A tyrosine on an exposed β-strand, next to a helical surface rich in leucine, marks the site considered here on putative cell wall binding repeat 2 from Asaccharospora irregularis. All structures and binding effects described below come from computer modelling of the interface, and none has been measured.

The target sequence, which may be a single domain of the protein, is: MTNAYFIGGQNAISDKVISDIDKITTEDVTKNRVAGKDRADTNAKVIARFYPDANLNSVLVAKSDVLVDALTAGPLASKLQSPVVLMGSNGLSQEQSASLSGKKSPKVYQIGGGINFKSVDKLVDTLK

The starting design, a 63-residue minibinder, is: DRTVIFIHFEDGKFYIKIYEEDENGNLIEKKKVSDKDASKLDPEILEAFLEMKKEYKKFLKNQ

Structure prediction before any mutation:
């Protein structure tokens, strides 16, 4: 095992788990946690860390608390090499907007319903 | 010139809505396509739709 990244805070993935995995990786993974103050902030950090390119082919969006939509968006995002925006009930957070600012994408894939259309419209406007 | 592709599962069926930006930046629905007519989609969009269907079916089997 060469390297690993850990998505989520201490309650989801303890430092003990990271330390144990570091014992079997060839690279030092103790600094490879990506976590924010909440789920939206973590999502923003994932986007910033793994999708730094300003020119994207697509962006996916799914409602953060609808399990089937969020879980099925991941494999599609991997195939499309595109970030997933996890949309909360209040739309994009400032952190999510900042992670997407300055990026261009001709396509947005909305996976599932339950997302306020104004929030989708704002996401599209952010991708300029 | 953005395109929003809405992929949804409702009442046991998959469908797709395609929205495009108008000159004022408003998203306007251009198409609603059932699973039956999905082969008429742009190839890139069709591939995304088929992948999404595959992942939904996996999820439903594991419930």
């Amino acid at each position: 095992m060469t390297n690993a990244y850990f998505i989520g805070g201490q309650n989801a993935i303890s430092d003990k788990v990271i330390s144990d995995i570091d014992k079997i990786t060839t690279e030092d993974v103790t600094k490879n946690r990506v976590a924010g103050k909440d789920r939206a902030d973590t999502n923003a950090k994932v986007i910033a860390r793994f999708y730094p390119d300003a020119n994207l082919n697509s962006v996916l969006v799914a409602k953060s608390d609808v399990l089937v939509d969020a879980l099925t968006a991941g494999p599609l995002a991997s195939k499309l090499q595109s970030p997933v925006v996890l949309m909360g009930s209040n739309g994009l957070s400032q952190e999510q907007s900042a992670s997407l600012s300055g990026k261009k994408s001709p396509k947005v894939y909305q996976i599932g319903g339950g997302i306020n259309f104004k929030s989708v419209d704002k996401l599209v406007d952010t991708l300029k | 010139d953005r395109t929003v592709i809405f992929i949804h599962f409702e009442d046991g069926k998959f469908y797709i809505k395609i929205y495009e930006e108008d000159e004022n930046g408003n998203l306007i629905e251009k198409k609603k396509v059932s699973d039956k007519d999905a082969s008429k989609l742009d190839p890139e969009i069709l591939e995304a739709f088929l992948e999404m269907k595959k992942e939904y079916k996996k999820f439903l089997k594991n419930q």

The binder's first strand pairs with the target strand carrying that tyrosine, Tyr109, through backbone hydrogen bonds from binder Thr3, Ile5 and Ile7 to target Pro106, Val108, Gln110 and Gly112. The binder's helix lies across target Leu67, Val68, Thr72, Pro75 and Leu76 and forms salt bridges with target Lys79 and Lys107. Substitutions always refer to the binder. Each design is made from, and compared with, the parent sequence, meaning the best design up to that point.

Design 1 combines p.Glu21Gln and p.Phe59Met and is disfavored by the calculation. On the binder's second strand, Gln21 replaces a like-charge approach to target Asp125 with a hydrogen bond. In the helix, Met59 keeps target Val68 but exchanges Leu67 for Leu71 and Thr72. The first change looks chemically helpful, so the cost may lie in losing the aromatic ring, although this pair cannot establish that.

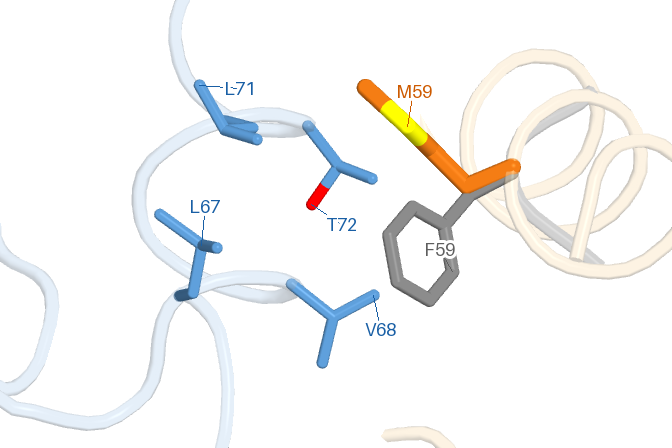
The p.Phe59Met substitution, with the old side chain in gray, the new one in orange, and target Leu67, Val68, Leu71 and Thr72 in blue. Throughout, dashed lines are the polar contacts of just the one model drawn; the text goes by what most predictions agree on, which may be fewer bonds.

Design 2, with p.Glu21Leu and p.Glu55Ala, is a poorer predicted binder. Binder Leu21 removes the charge near target Asp125 and rests against target Val124. In the helix, Ala55 retains target Thr72 but no longer reaches Pro75, suggesting that the length of glutamate provides useful packing. Neither substitution is tested alone.

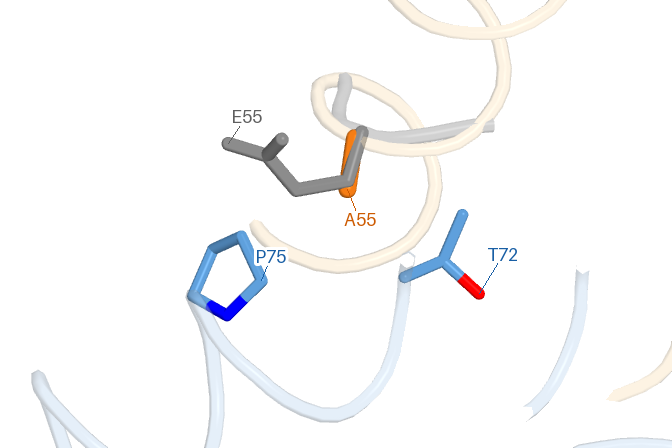
The p.Glu55Ala substitution beside target Thr72 and Pro75.

Design 3 carries p.Tyr56Asn, which is predicted to destabilize the complex greatly. From the binder helix, Tyr56 covers target Val68 and Thr72 and hydrogen-bonds to Asp69, whereas asparagine only grazes the first two and loses the bond. Binder Phe6 and His8 also withdraw from the target's Gly112–Gly113 segment, with Phe6 meeting target Phe117. A short polar side chain probably cannot replace a ring on this surface.

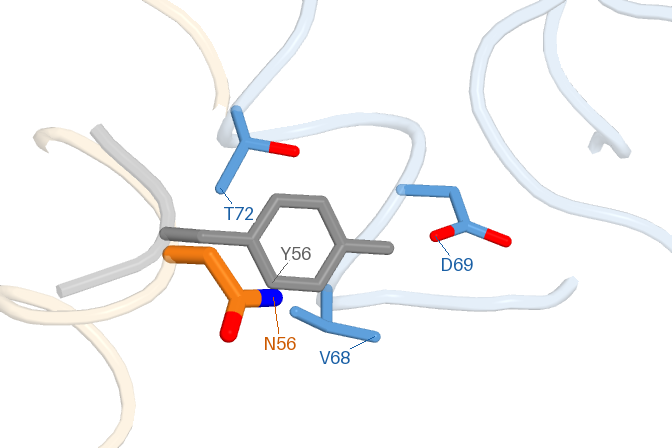
The p.Tyr56Asn substitution with target Val68, Asp69 and Thr72.

Design 4 introduces p.Arg2Trp and p.Phe59Ile, together predicted to be deleterious. In the binder's N-terminal loop, Trp2 spreads over target Ser105, Pro106, Val124, Leu127 and Lys128, but gives up arginine's hydrogen bonds to the backbone of Val124 and Leu127. Binder Ile59 keeps target Val68 and shifts from Leu67 to Leu71 and Thr72. Broader contact apparently fails to repay the loss of the hydrogen bonds, the phenyl ring, or both.

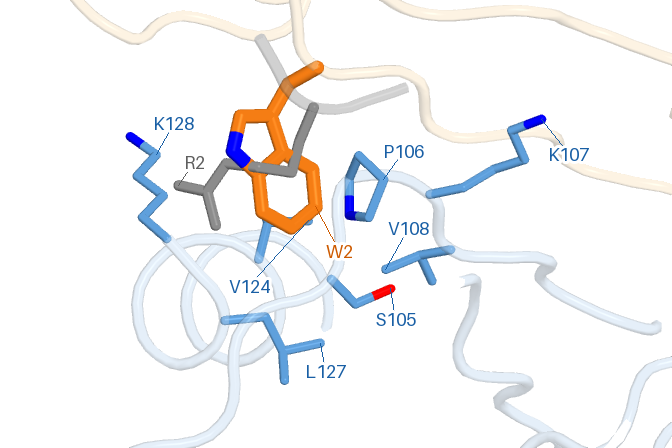
The p.Arg2Trp substitution among target Ser105, Pro106, Val124, Leu127 and Lys128.

In design 5, p.Thr3Arg is disfavored by the calculation. The backbone at this first-strand position still bonds to target Pro106 and Val108, so the contacts do not explain the result. The preference of β-branched threonine for strands is one possible factor.

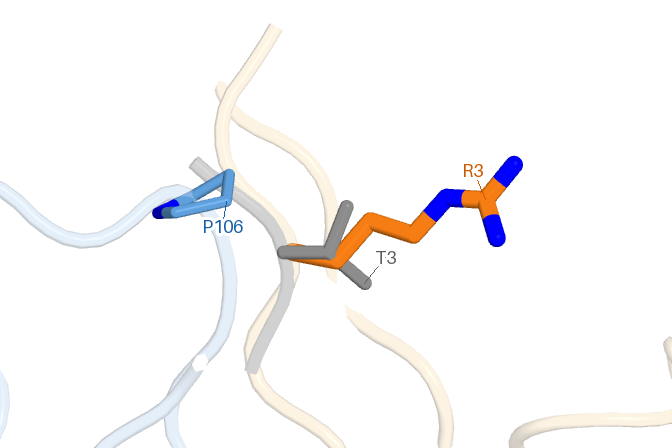
The p.Thr3Arg substitution next to target Pro106.

Design 6 pairs p.Glu44Leu with p.Glu55Lys and is a much poorer predicted binder. The calculation cannot place it reliably, so its contacts are unknown. In the parent helix, Glu44 forms a salt bridge with target Lys107, and Glu55 lies against target Thr72 and Pro75. Removing both acids and adding a positive charge plausibly makes the helix a worse match for a site bearing lysines.

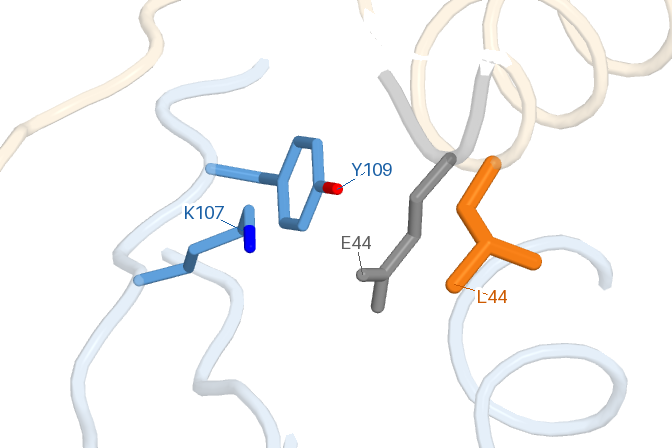
The p.Glu44Leu substitution near target Lys107 and Tyr109, with the variant superimposed on the parent's pose.

Design 7, carrying p.Leu27Phe and p.Glu47Leu, is predicted to destabilize the complex. On the binder's third strand, residue 27 moves from target Phe117 to Val124. In the helix, Leu47 gives up both the packing and the salt bridge with target Lys79 and finds no lasting partner. Binder Tyr19 also loses target Phe117, and binder Met52 loses target Thr72. Any of these losses could contribute.

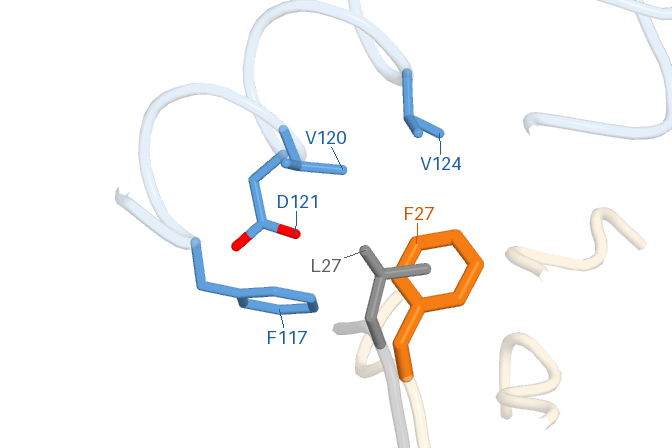
The p.Leu27Phe substitution with target Phe117, Val120, Asp121 and Val124.

Design 8 contains only p.Ile7Val and is strongly disfavored by the calculation. Binder Ile7 pairs its backbone with target Gln110 and Gly112 while its side chain meets Ile111; the valine variant yields no dependable bound arrangement. Because valine suits strands well and is just one methylene smaller, the result suggests that this position needs enough hydrophobic reach.

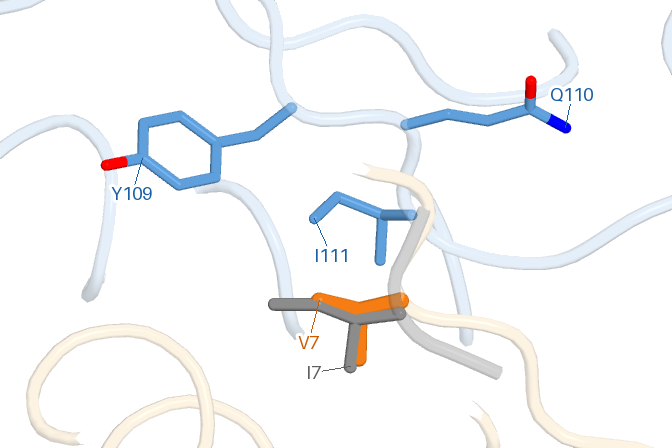
The p.Ile7Val substitution alongside target Tyr109, Gln110 and Ile111.

In design 9, p.His8Arg and p.Glu51Asn are predicted to be highly deleterious. The parent's His8 lies against target Gly112, and its helical Glu51 against target Leu76 and Lys79. The variant's position on the target is too uncertain to compare contacts. Either a new charge on the pairing strand or a shorter side chain on the helix could be responsible.

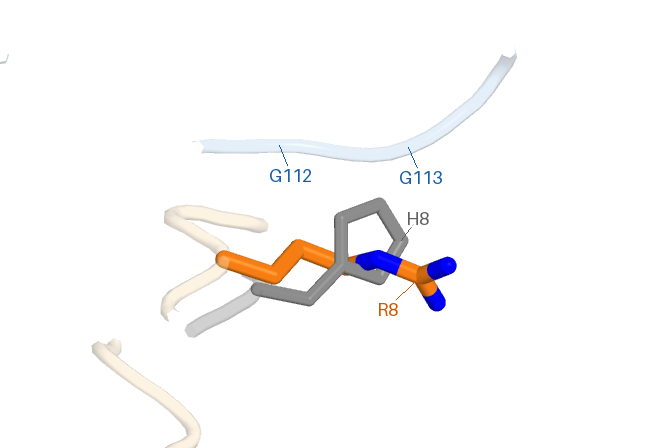
The p.His8Arg substitution near target Gly112 and Gly113.

Design 10 combines p.His8Gln and p.Ala48Leu, giving a poorer predicted binder. Binder Gln8 still touches target Gly112, while Leu48 in the helix keeps target Tyr109 and trades Leu76 for Leu80. Along the first strand, Ile5 loses target Lys107, Val4 gains target Val108, and Phe6 leaves the target glycines for Phe117. Leucine may be bulky enough to alter how the binder sits, though its effect is not isolated.

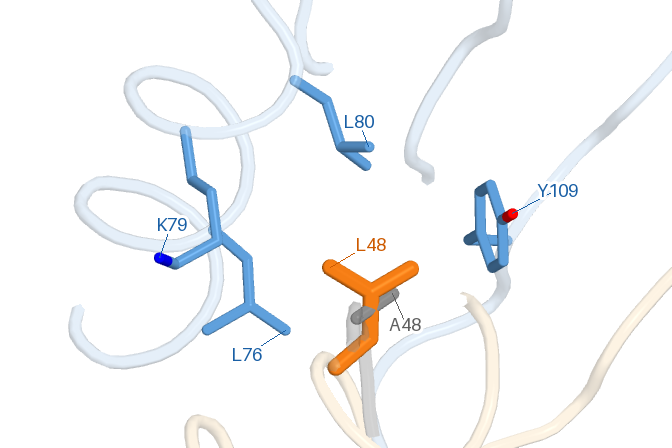
The p.Ala48Leu substitution among target Leu76, Lys79, Leu80 and Tyr109.

Design 11 carries p.Phe59Met alone and is predicted to destabilize the complex. Methionine contacts target Leu71 in place of Leu67 and Val68, and new contacts from binder Arg2 to target Leu127 and binder Val4 to target Val108 do not compensate. This substitution could therefore account for the outcome of design 1, and a flat ring seems to suit this hydrophobic patch better than a flexible chain.

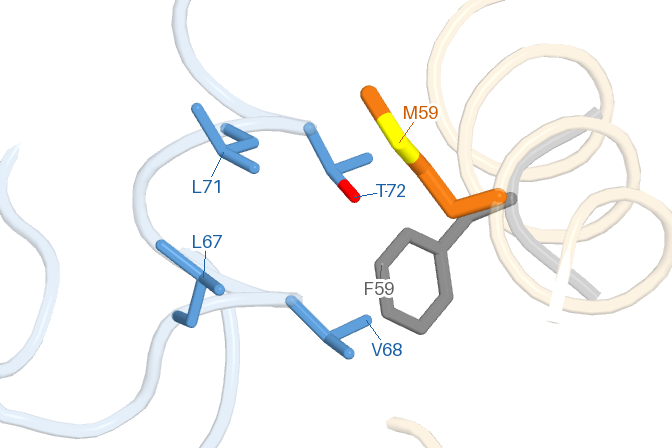
The p.Phe59Met substitution facing target Leu67, Val68, Leu71 and Thr72.

Design 12, with p.Glu55Pro and p.Phe59Glu, is heavily disfavored by the calculation. Binder Pro55 keeps target Thr72 but loses Pro75, and Glu59 merely brushes target Val68. Distant contacts also shift, with binder Phe6 again leaving the target glycines for Phe117. Proline tends to disrupt helices and a carboxylate is ill suited to a nonpolar patch, so both may contribute. The starting design remains the parent sequence.

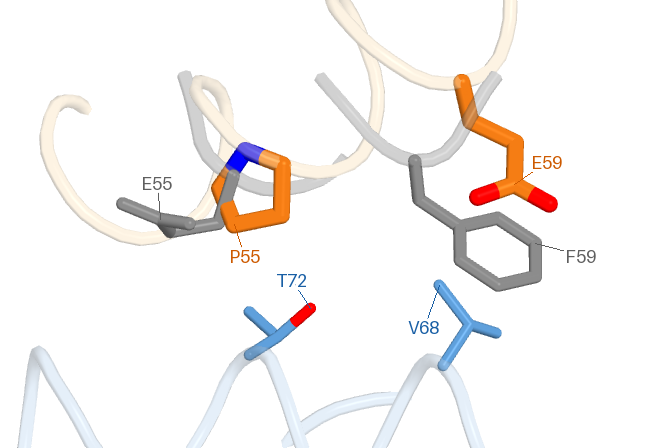
The p.Phe59Glu and p.Glu55Pro substitutions near target Val68 and Thr72, with the parent binder superimposed on the new pose.

Design 13, with p.Phe6Lys and p.Ile7Phe, is favored by the calculation. Binder Phe7 preserves the backbone bonds to target Gln110 and Gly112 and the contact with Ile111, and its ring now reaches Tyr109. Binder Lys6 keeps only target Gln110, while binder His8 and Met52 lose target Gly112 and Ile111, respectively. Fuller hydrophobic packing at position 7 would agree with the valine result, but a contribution from lysine cannot be excluded. Both substitutions enter the parent sequence.

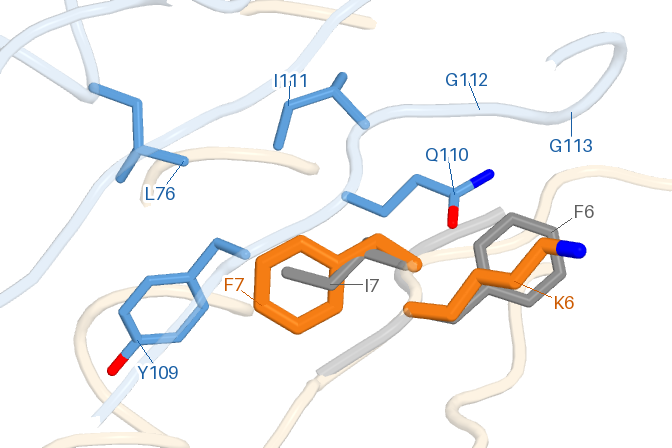
The p.Ile7Phe and p.Phe6Lys substitutions with target Leu76 and Tyr109 through Gly113.

Design 14 introduces p.Met52Tyr, which is predicted to stabilize the complex. In the parent helix, Met52 rests on target Leu76. Tyrosine instead reaches target Thr72 and Ile111, and binder Phe7 takes up the contact with Leu76. The two rings appear to fill the space between the target's helix and strand more fully, and the gain comes despite loss of the hydrogen bond from binder Tyr56 to target Asp69. This substitution is carried forward.

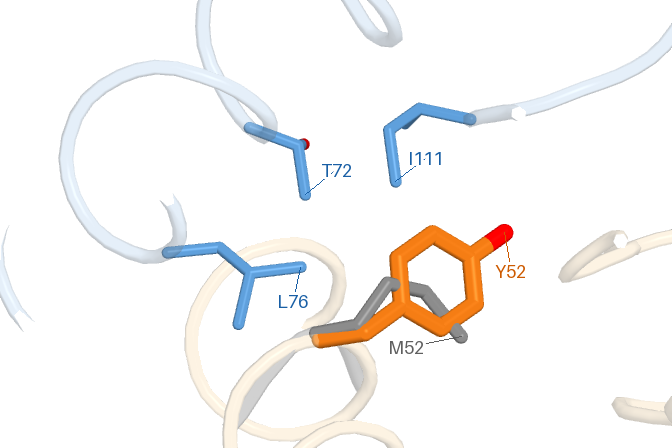
The p.Met52Tyr substitution among target Thr72, Leu76 and Ile111.

In design 15, p.Ile5Leu and p.Phe7Met are together predicted to be neutral. Binder Leu5 reproduces the contacts with target Lys107 and Tyr109, and strand pairing is intact. Binder Met7 keeps target Tyr109 but loses Leu76 and Ile111, while His8 regains target Gly112. A long nonpolar side chain may thus suffice at position 7, unless the two substitutions offset each other. Neither is retained.

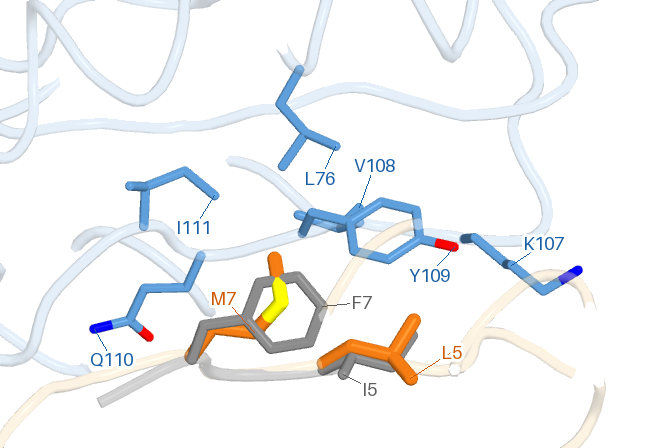
The p.Phe7Met and p.Ile5Leu substitutions with target Leu76 and Lys107 through Ile111.

Design 16 pairs p.Val4Ile with p.Tyr56His and leaves predicted binding essentially unchanged. On the first strand, residue 4 moves from target Val120 to Val124. Binder His56 contacts target Val68 just as tyrosine does in this parent, suggesting that a smaller ring can serve. The parent sequence stays as it is.

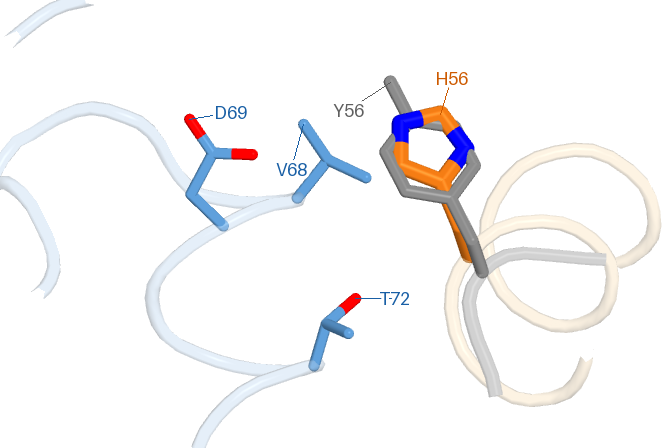
The p.Tyr56His substitution beside target Val68, Asp69 and Thr72.

Design 17, carrying p.His8Phe and p.Tyr15Ile, is a better predicted binder. In the parent, His8 has no persistent contact with the target, whereas Phe8 settles against target Gly112. Glycine leaves its backbone accessible, which may suit a flat nonpolar ring. Binder residue 15, on the second strand, has no stable target partner before or after, but could act through the binder's own fold. Both substitutions are carried forward.

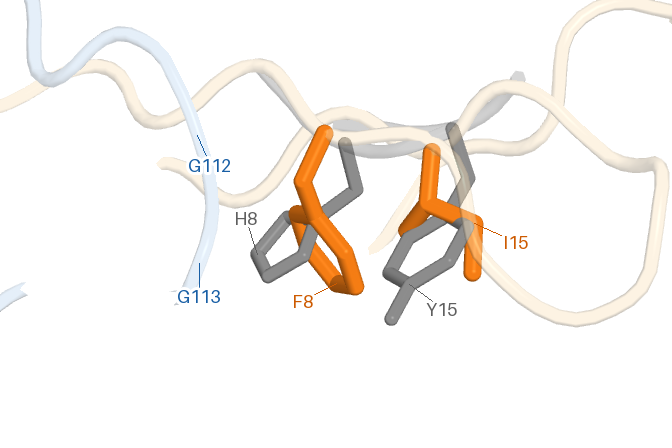
The p.His8Phe and p.Tyr15Ile substitutions, shown with target Gly112 and Gly113.

In design 18, p.Ala48Val is predicted to be neutral. Valine keeps alanine's contacts with target Leu80 and Tyr109 and adds Leu76, while binder Phe8 gains target Gly113 and binder Tyr52 gains target Leu76. The added packing brings no clear benefit, perhaps because valine is less suited to a helix. Alanine remains in the parent sequence.

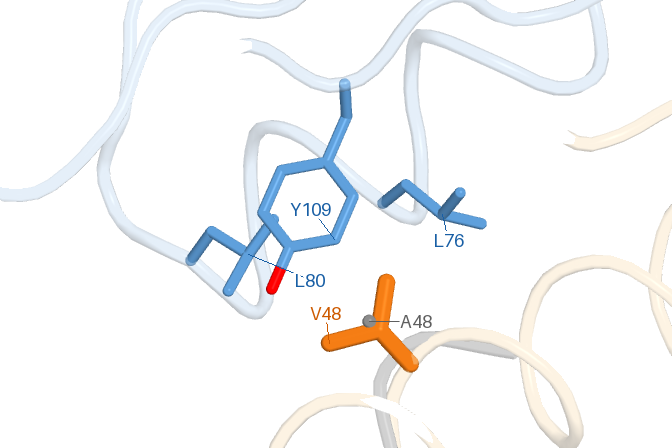
The p.Ala48Val substitution among target Leu76, Leu80 and Tyr109.

Design 19 carries p.Tyr56Phe, which is neither favored nor disfavored by the calculation. Either ring lies against target Val68. The hydroxyl appears dispensable, consistent with this parent already lacking the hydrogen bond to target Asp69. The substitution is not adopted.

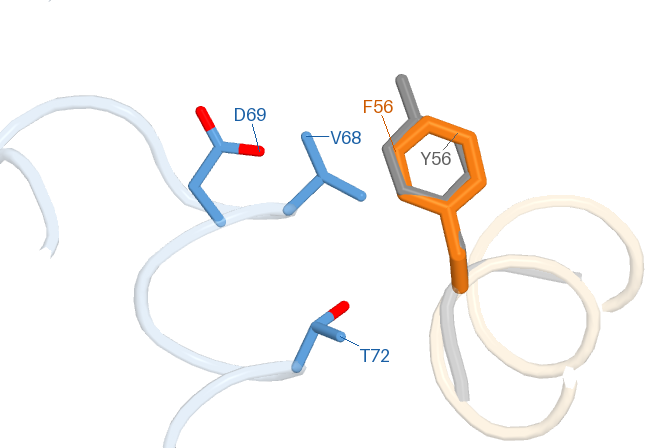
The p.Tyr56Phe substitution near target Val68, Asp69 and Thr72.

The best design overall is design 17, which differs from the start by p.Phe6Lys, p.Ile7Phe, p.His8Phe, p.Tyr15Ile and p.Met52Tyr. It is a far better predicted binder than the starting design, and its interface is modelled with confidence.

Its sequence is: DRTVIKFFFEDGKFIIKIYEEDENGNLIEKKKVSDKDASKLDPEILEAFLEYKKEYKKFLKNQ

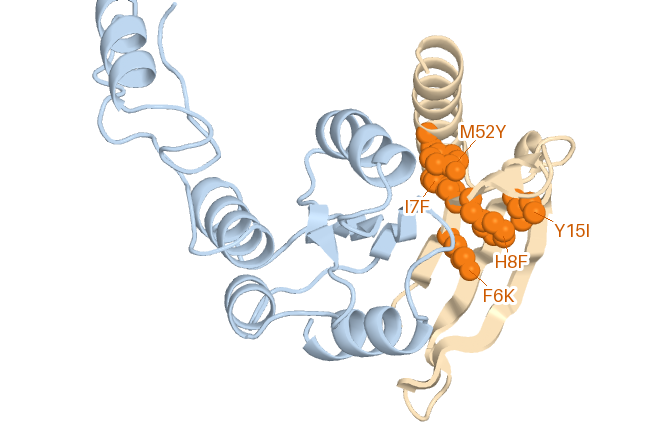
The whole final complex, with the target in pale blue, the binder in pale orange, and side chains that differ from the start as orange spheres.

For this target, the predictions favor a binder that pairs with the exposed strand through the backbone of positions 3, 5 and 7 and fills the adjoining hydrophobic space. Position 7 does best with a large nonpolar side chain reaching target Tyr109, either phenylalanine or, alongside Leu5, methionine. Tyrosine at position 52 spans target Thr72 and Ile111 and is the only gain traced to a single substitution. Phenylalanine at position 8, over target Gly112, is favored in combination with binder Ile15. Along the helix, the predictions favor a small residue at 48, a ring at 56 against target Val68, and phenylalanine at 59 against target Leu67, Val68 and Leu71.

Around this core, the predictions support keeping binder Thr3 and, on the less direct evidence of paired substitutions, Arg2 for its bonds to the target backbone, Glu44 and Glu47 opposite target Lys107 and Lys79, and Glu51 and Glu55 along the target's helical surface. They argue against shortening residue 7, replacing the rings at 56 or 59 with nonaromatic side chains and, less certainly, removing those helical glutamates or placing proline in the helix. Added contacts alone do not reliably improve predicted binding, particularly when they come at the expense of existing hydrogen bonds or aromatic packing.